# Antibody variants against a hydroxymyristoyl-ACP dehydratase

The target was hydroxymyristoyl-ACP dehydratase from Rhodanobacteraceae: MNPVHAFTIDAGHPAFAGHFPGHPIAPGVLLLQHVADALRAVAGERMTGVPEAKFIQPLLPGESASVTLAGGEGRWKFTVARGSDVLVRGSVTGSAA

The starting antibody Fv, numbered sequentially along each chain, was: VH: EVQLVQSGAEVKKPGSSVKVSCKASGYTFSDSAISWVRQAPGQGLEWMGVIYLSVVFTNYAQKFQGRVTITADESTSTAYMELSSLRSEDTAVYYCARLSTRTPLDLDYWGQGTLVTVSS VL: NFMLTQPHSVSESPGKTVTISCTRSSGSIGYNPVQWYQQRPGSAPTTVIYESNKRPSGVPDRFSGSIDSSSNSASLTISGLKTEDEADYYCQSGNMLHGIAVFGGGTKLTVL

Here is the predicted structure of the unmutated complex.
């Protein structure tokens, strides 16, 4: 079973309030921050790089997603998903925190 | 006050590389991102790429993928842009610009620009 | 990828109003913030509109920005035109999911 780190980006998050009127989406780098948080929580590693990130679908205000990590010892594959919908996938590097 | 101070003008031969520096001050360097934008003589602005310091993530415009490398040194608050395999059409003023901490994509402070001339 | 198309030049008399368009070729204009930059010769660009319709501190309220979803475009409007407004103007947007940005081709504003 792969480690999972669930999160929600509140509709009132500054990243949405700072966007133009109408149709805010979460910036892709905010999703990468949650990957970094997941790596720290699951493995005690600080994220040191993102060799690959493919951004597939946006996350909307108030939606929930989860980070799944696979690998170890500073080399990890990740997926950010909303249910069965993949939002971002790729790889990250880490080091002991 | 936020400042971005770039390295001086350079003259390069075709096929060589150039590395332009951008020293940031007046804010917490690691909380933001730096983009690089160029402007050929008499032409418009052309976005090259970005480095997000908080997540150690870079992305590049497709046109420059494989030739551009954007890096940063947090200990000196300095970003770098390196462009390889230079051609005469790479002659341009190269700007660094900070992304606003409030809005993705908004370039709120700009460096003074660095002229890179590529000639044989 | 997408393009942002601007008119090459516009001109208008002092005191009048000018509108500069910026049309996005694919993807919705309304899903990504639009910035407008002013550039005078020999100087770096400066932001006059961010988040499609907001002004940075120090930018006069005669500068305004808007979007129109039906034409998939953004507009910069400068009312009460002054000779000091003569400059090149660039729109910029992108795909904030990827962090990619794109500039329009630029518009030379002449104040006659």
């Amino acid at each position: 079973m792969n480690p999972v780190h669930a999160f929600t980006i509140d509709a009132g998050h500054p990243a949405f309030a700072g966007h133009f009127p109408g149709h805010p989406i979460a910036p892709g780098v905010l999703l990468l921050q949650h990957v970094a948080d997941a790596l720290r929580a699951v493995a005690g590693e600080r994220m040191t790089g993102v060799p690959e990130a493919k951004f597939i679908q946006p996350l909307l205000p108030g939606e929930s997603a989860s980070v799944t990590l696979a690998g170890g010892e500073g080399r990890w594959k990740f997926t950010v998903a909303r249910g069965s919908d993949v939002l971002v996938r790729g790889s990250v590097t880490g080091s002991a925190a | 006050e936020v400042q971005l101070v770039q390295s001086g003008a350079e003259v390069k031969k075709p096929g060589s590389s150039v590395k332009v520096s951008c020293k940031a001050s007046g804010y917490t360097f690691s909380d933001s991102a730096i983009s690089w934008v160029r402007q050929a003589p008499g032409q418009g602005l052309e976005w090259m790429g970005v480095i997000y310091l908080s997540v150690v993530f870079t992305n590049y415009a497709q046109k420059f993928q494989g030739r551009v490398t954007i890096t940063a040194d947090e200990s000196t608050s300095t970003a770098y842009m390196e462009l390889s395999s230079l051609r005469s059409e790479d002659t341009a003023v190269y700007y660094c610009a900070r992304l606003s901490t409030r809005t993705p994509l908004d370039l709120d402070y700009w460096g003074q620009g660095t002229l890179v001339t590529v000639s044989s | 990828n997408f393009m942002l198309t601007q008119p090459h030049s516009v001109s208008e008399s002092p005191g009048k109003t000018v509108t500069i368009s910026c049309t996005r070729s694919s993807g919705s204009i309304g899903y990504n913030p639009v910035q407008w930059y002013q550039q005078r010769p020999g100087s770096a660009p400066t932001t006059v509109i961010y988040e499609s319709n907001k002004r940075p501190s120090g930018v006069p309220d005669r500068f305004s920005g808007s979007i129109d979803s039906s034409s998939n475009s953004a507009s910069l409007t400068i009312s009460g035109l002054k000779t000091e407004d003569e400059a090149d103007y660039y729109c910029q947007s992108g795909n904030m999911l990827h962090g990619i940005a794109v500039f329009g081709g630029g518009t030379k504003l002449t104040v006659l």

All structures and effects on binding described here were computed, and none was measured.

## 1. Heavy V56->I

Heavy V56->I left computed binding about where it started. This CDR-H2 valine rested against target T48 and G49, and isoleucine reached no new partner with its extra carbon. Elsewhere, heavy P104 lost its packing against target P27. The starting design remained the best so far.

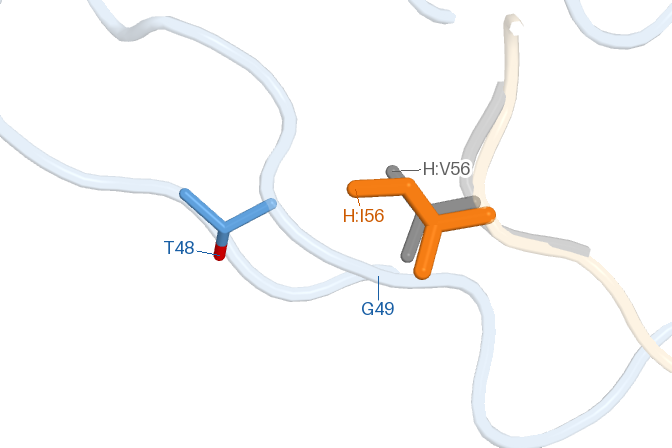
Heavy V56->I, with the old side chain in gray, the new one in orange, and target T48 and G49 in blue. The close-ups each come from a single predicted structure, whose polar contacts are dashed; only those that persist from model to model count as bonds in the text.

## 2. Light M96->F

With light M96->F, the modelled interface deteriorated sharply. The CDR-L3 methionine had lain against target I25 and P27 while its backbone hydrogen-bonded to that of target G28. The variant could not be placed reliably on the target and was dropped. A rigid ring may not fit where a flexible chain did.

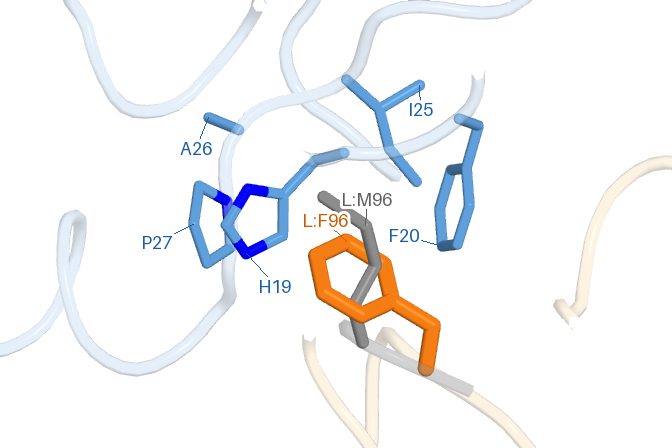
Light M96->F beside target H19, F20, I25 and P27.

## 3. Light K54->N

Light K54->N performed about as well in silico as the starting design. In CDR-L2, lysine had only grazed target H19, whereas asparagine settled against it. However, light H98 lost its hydrogen bond to the backbone of target F55. The gain and loss may have cancelled, and lysine stayed.

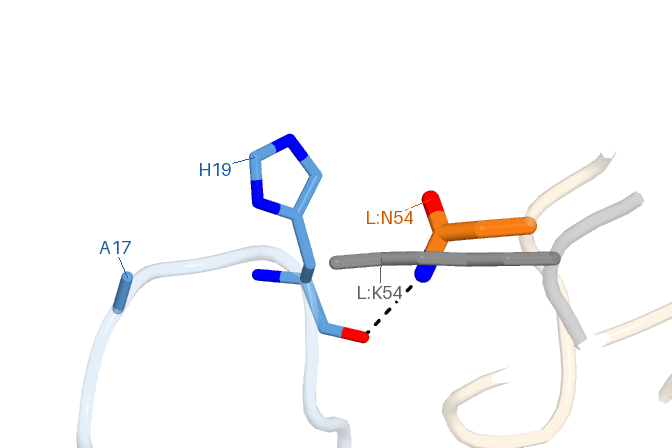
Light K54->N near target A17 and H19.

## 4. Light Y31->H

Computed binding held steady with light Y31->H. The CDR-L1 tyrosine had leaned on target H23. Histidine kept that contact, hydrogen-bonded to the same residue's backbone and reached target I25, while light K54 gained a hydrogen bond to the backbone of target H19. New hydrogen bonds often just replace bonds to water, which may explain the lack of benefit. The change was not kept.

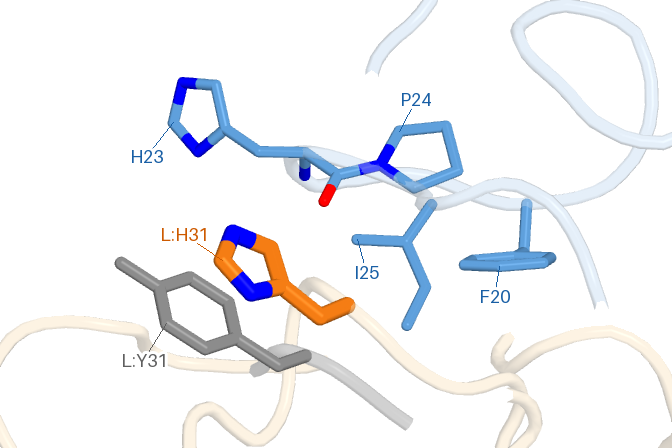
Light Y31->H with target F20, H23, P24 and I25.

## 5. Heavy F57->P and light S52->G

The design combining heavy F57->P and light S52->G underperformed in silico. Heavy F57, in CDR-H2, had covered a hydrophobic patch of target L32, V50 and F55, while light S52, in CDR-L2, merely brushed target F20. No dependable bound arrangement emerged, and both changes were discarded. Proline removes the aromatic ring and restricts the backbone, making it a plausible cause, but its effect was not isolated.

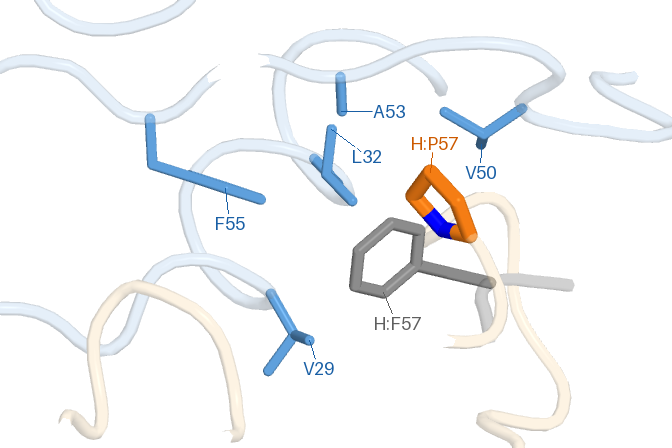
Heavy F57->P, laid onto the earlier design's pose, among target L32, V50 and F55.

## 6. Light Y31->G and light M96->Y

Computed binding went down when light Y31->G was paired with light M96->Y. Glycine removed the ring that had met target H23, and tyrosine put a ring where methionine had met target I25 and P27. The variant's position on the target was uncertain, and neither change was kept. The result echoed design 2, although the pairing prevented blaming tyrosine alone.

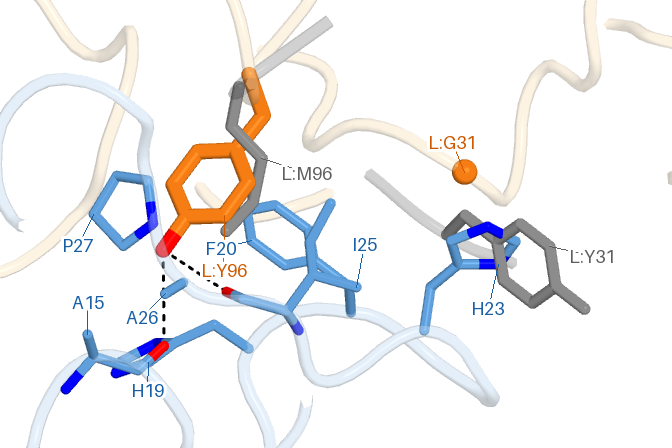
Light M96->Y and light Y31->G near target H19, F20, H23, I25 and P27.

## 7. Light L97->F

Light L97->F improved the modelled interface. The CDR-L3 leucine had contacted target F55, Q57 and P58 and shared a backbone hydrogen bond with target G28. Phenylalanine preserved all of this and added packing against target G28 and I56, although heavy P104 slipped from target P27. The broader ring probably filled this largely nonpolar site more completely. This became the best design so far.

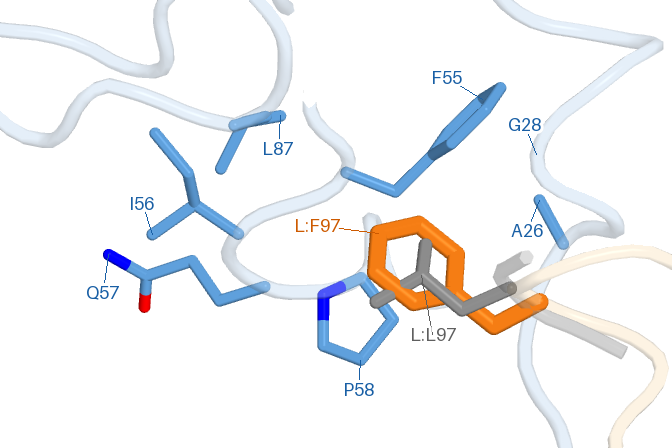
Light L97->F among target G28, F55, I56, Q57 and P58.

## 8. Heavy Y52->T and light F97->M

Together, heavy Y52->T and light F97->M sent computed binding far below that of design 7. Heavy Y52, in CDR-H2, had rested on target V29, and light F97 had spanned target F55 to P58. The variant had no reliable docking position and was set aside. Losing both rings probably cost packing, but their separate contributions were unknown.

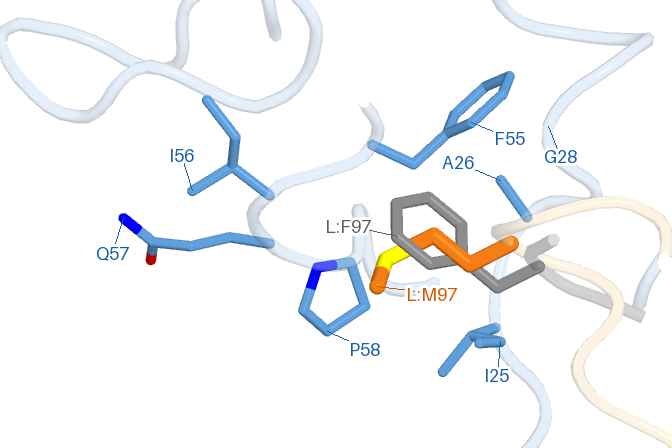
Light F97->M beside target G28, F55, I56, Q57 and P58.

## 9. Heavy R102->D

Heavy R102->D underperformed the best design so far in silico. The change reversed a charge in CDR-H3, but neither residue touched the target consistently, so the contacts did not explain the result. Arginine was retained.

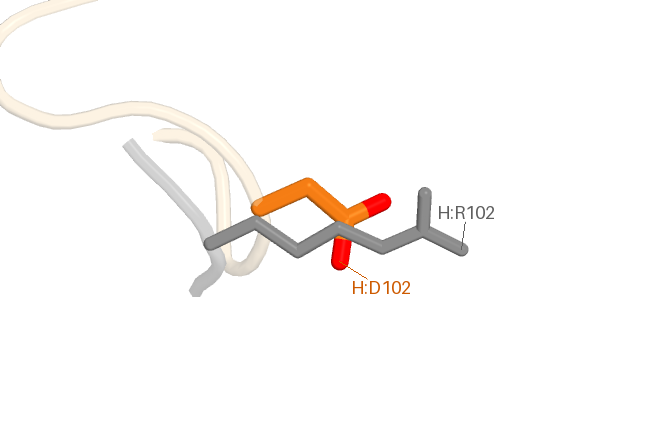
Heavy R102->D, with no target residue close enough to be drawn.

## 10. Heavy P104->Y

Computed binding went up with heavy P104->Y. The CDR-H3 proline had only skimmed target A15 and P27. Tyrosine lay against target P27 and V29 and hydrogen-bonded to target Q33. A ring with a polar tip seemed well suited to a nonpolar surface bordered by an amide.

The light chain also gained contacts: light G30 formed a backbone hydrogen bond with target H23, light K54 met target H19, and light I67, in the framework, met target P21. The change was carried forward alongside light F97.

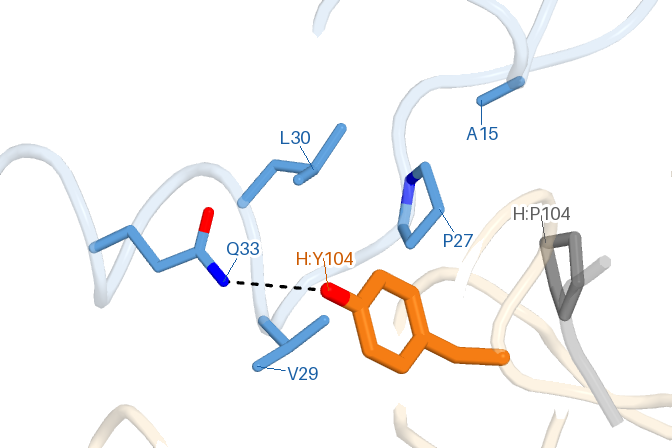
Heavy P104->Y with target P27, V29, L30 and Q33.

## 11. Heavy Y52->H and light F97->W

With heavy Y52->H and light F97->W, the modelled interface deteriorated greatly relative to design 10. Histidine still touched target V29. Tryptophan kept the phenylalanine's contacts, which by then included target V88, and added target L31 and L87. Elsewhere, heavy Y104 reached target L30, while heavy V55 lost target V29.

These contacts did not account for so large a drop. Tryptophan may have crowded its site, or histidine may have covered the target valine poorly. Neither change was kept.

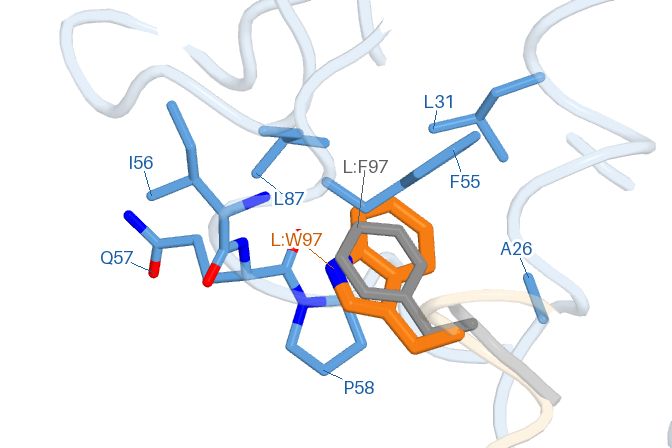
Light F97->W among target L31, F55, I56, P58 and L87.

## 12. Heavy F57->M

Heavy F57->M underperformed design 10 in silico by a wide margin. The ring had sat against target L32, V50, A53 and F55, and the methionine variant could not be positioned with confidence. Since methionine is also nonpolar, this patch probably favored the ring's shape as well as its hydrophobicity, consistent with design 5. Phenylalanine stayed.

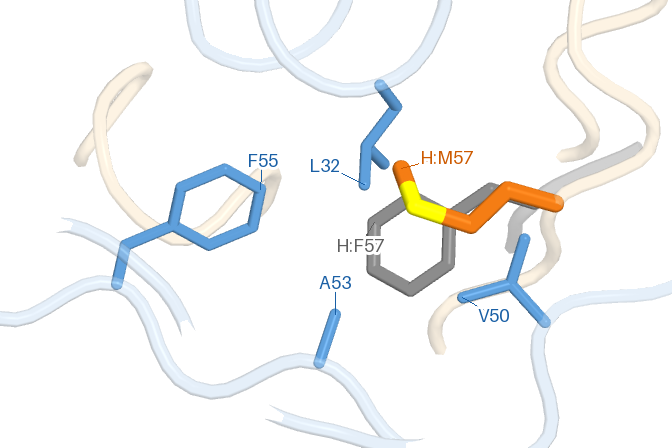
Heavy F57->M facing target L32, V50, A53 and F55.

## 13. Heavy R102->S

After heavy R102->S, computed binding went down. In the best design so far, arginine lay against target H19 and hydrogen-bonded to it, whereas serine only grazed target P14 and A15. Light P33 shifted from target F20 to H19, which light M96 also reached and light K54 left. Heavy F57 lost target A53.

Serine may have been too short to stand in for arginine, though reach alone would not explain design 9, where arginine had no steady contact. The change was dropped.

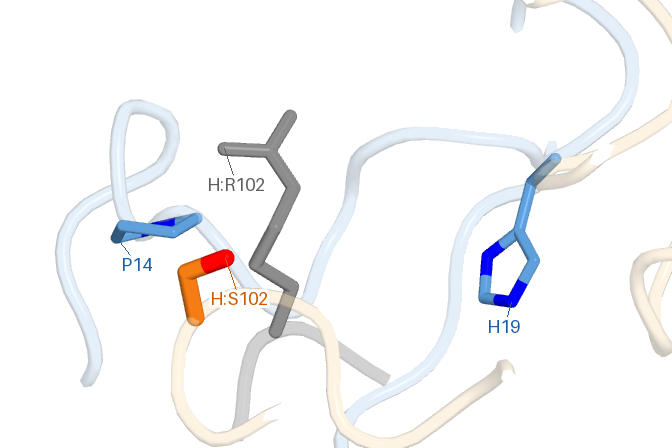
Heavy R102->S near target P14 and H19.

## 14. Heavy V56->W and light Y31->G

Heavy V56->W with light Y31->G greatly improved the modelled interface over design 10. Tryptophan kept valine's contact with target T48, gave up target G49 and formed a backbone hydrogen bond with target V50. Glycine lost tyrosine's packing against target H23, but its backbone hydrogen-bonded to target H19.

Elsewhere, heavy R102 met target P14, light I67 met target F20, and light S52 hydrogen-bonded to the backbone of target G18. Heavy V55 lost target V29, heavy F57 lost target A53, and light G30 lost its bond to target H23.

The new backbone bonds suggested that the loops had reseated. Neither change was tested alone, so the credit belonged to the pair, and both were carried forward.

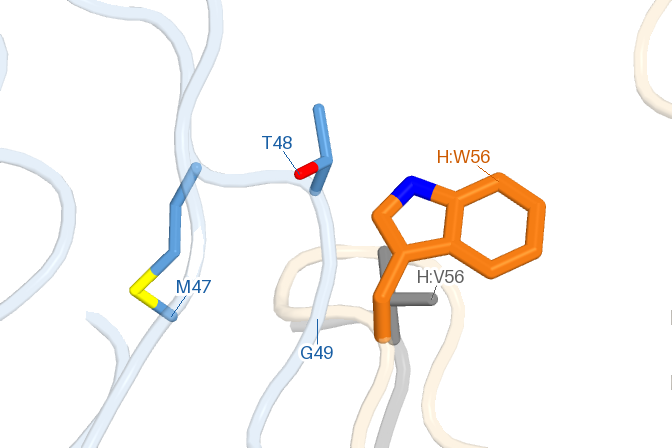
Heavy V56->W beside target M47, T48 and G49.

## 15. Heavy Y104->P

The reversal heavy Y104->P underperformed design 14 in silico. Tyrosine had covered target P27, V29 and L30 and hydrogen-bonded to target Q33, while proline reached only target P27. Heavy R102 also lost its hold on target P14 and A15, and light G31 its bond to target H19. This agreed with design 10, and tyrosine stayed.

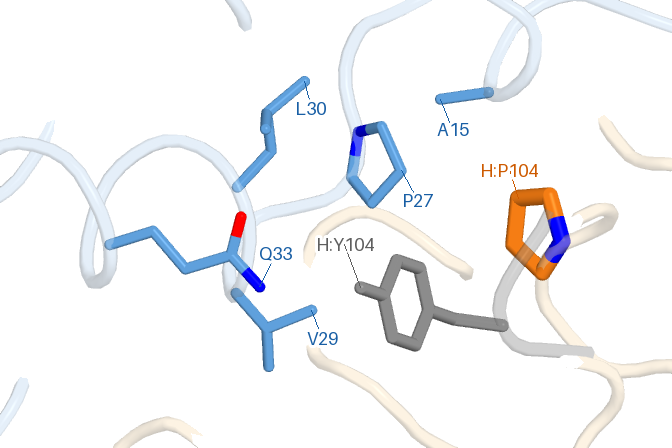
Heavy Y104->P with target P27, V29, L30 and Q33.

## What the predictions favor

Design 14 was the best overall, far outperforming the start in silico. It carried heavy V56->W, heavy P104->Y, light Y31->G and light L97->F: VH: EVQLVQSGAEVKKPGSSVKVSCKASGYTFSDSAISWVRQAPGQGLEWMGVIYLSVWFTNYAQKFQGRVTITADESTSTAYMELSSLRSEDTAVYYCARLSTRTYLDLDYWGQGTLVTVSS VL: NFMLTQPHSVSESPGKTVTISCTRSSGSIGGNPVQWYQQRPGSAPTTVIYESNKRPSGVPDRFSGSIDSSSNSASLTISGLKTEDEADYYCQSGNMFHGIAVFGGGTKLTVL

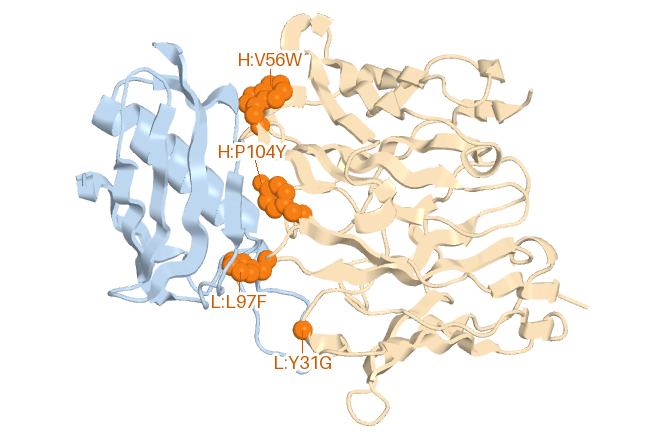
The final complex, with the target in pale blue, the antibody in pale orange and side chains that differ from the start as orange spheres.

The predictions favor well-fitted aromatic rings on this target's nonpolar patches: heavy F57 against target L32, V50 and F55, light F97 along target F55 to P58, and heavy Y104 over target P27, V29 and L30, with a hydrogen bond to target Q33. They also favor flexible methionine at light 96, which, like light F97, bonds to the backbone of target G28, and arginine over serine or aspartate at heavy 102. Bulky heavy W56 and small light G31 are favored as a pair.

They argue against rings at light 96, removing the ring at heavy 57, and proline at heavy 104. Replacing heavy Y52 and light F97 together was strongly disfavored both times, even when it added contacts.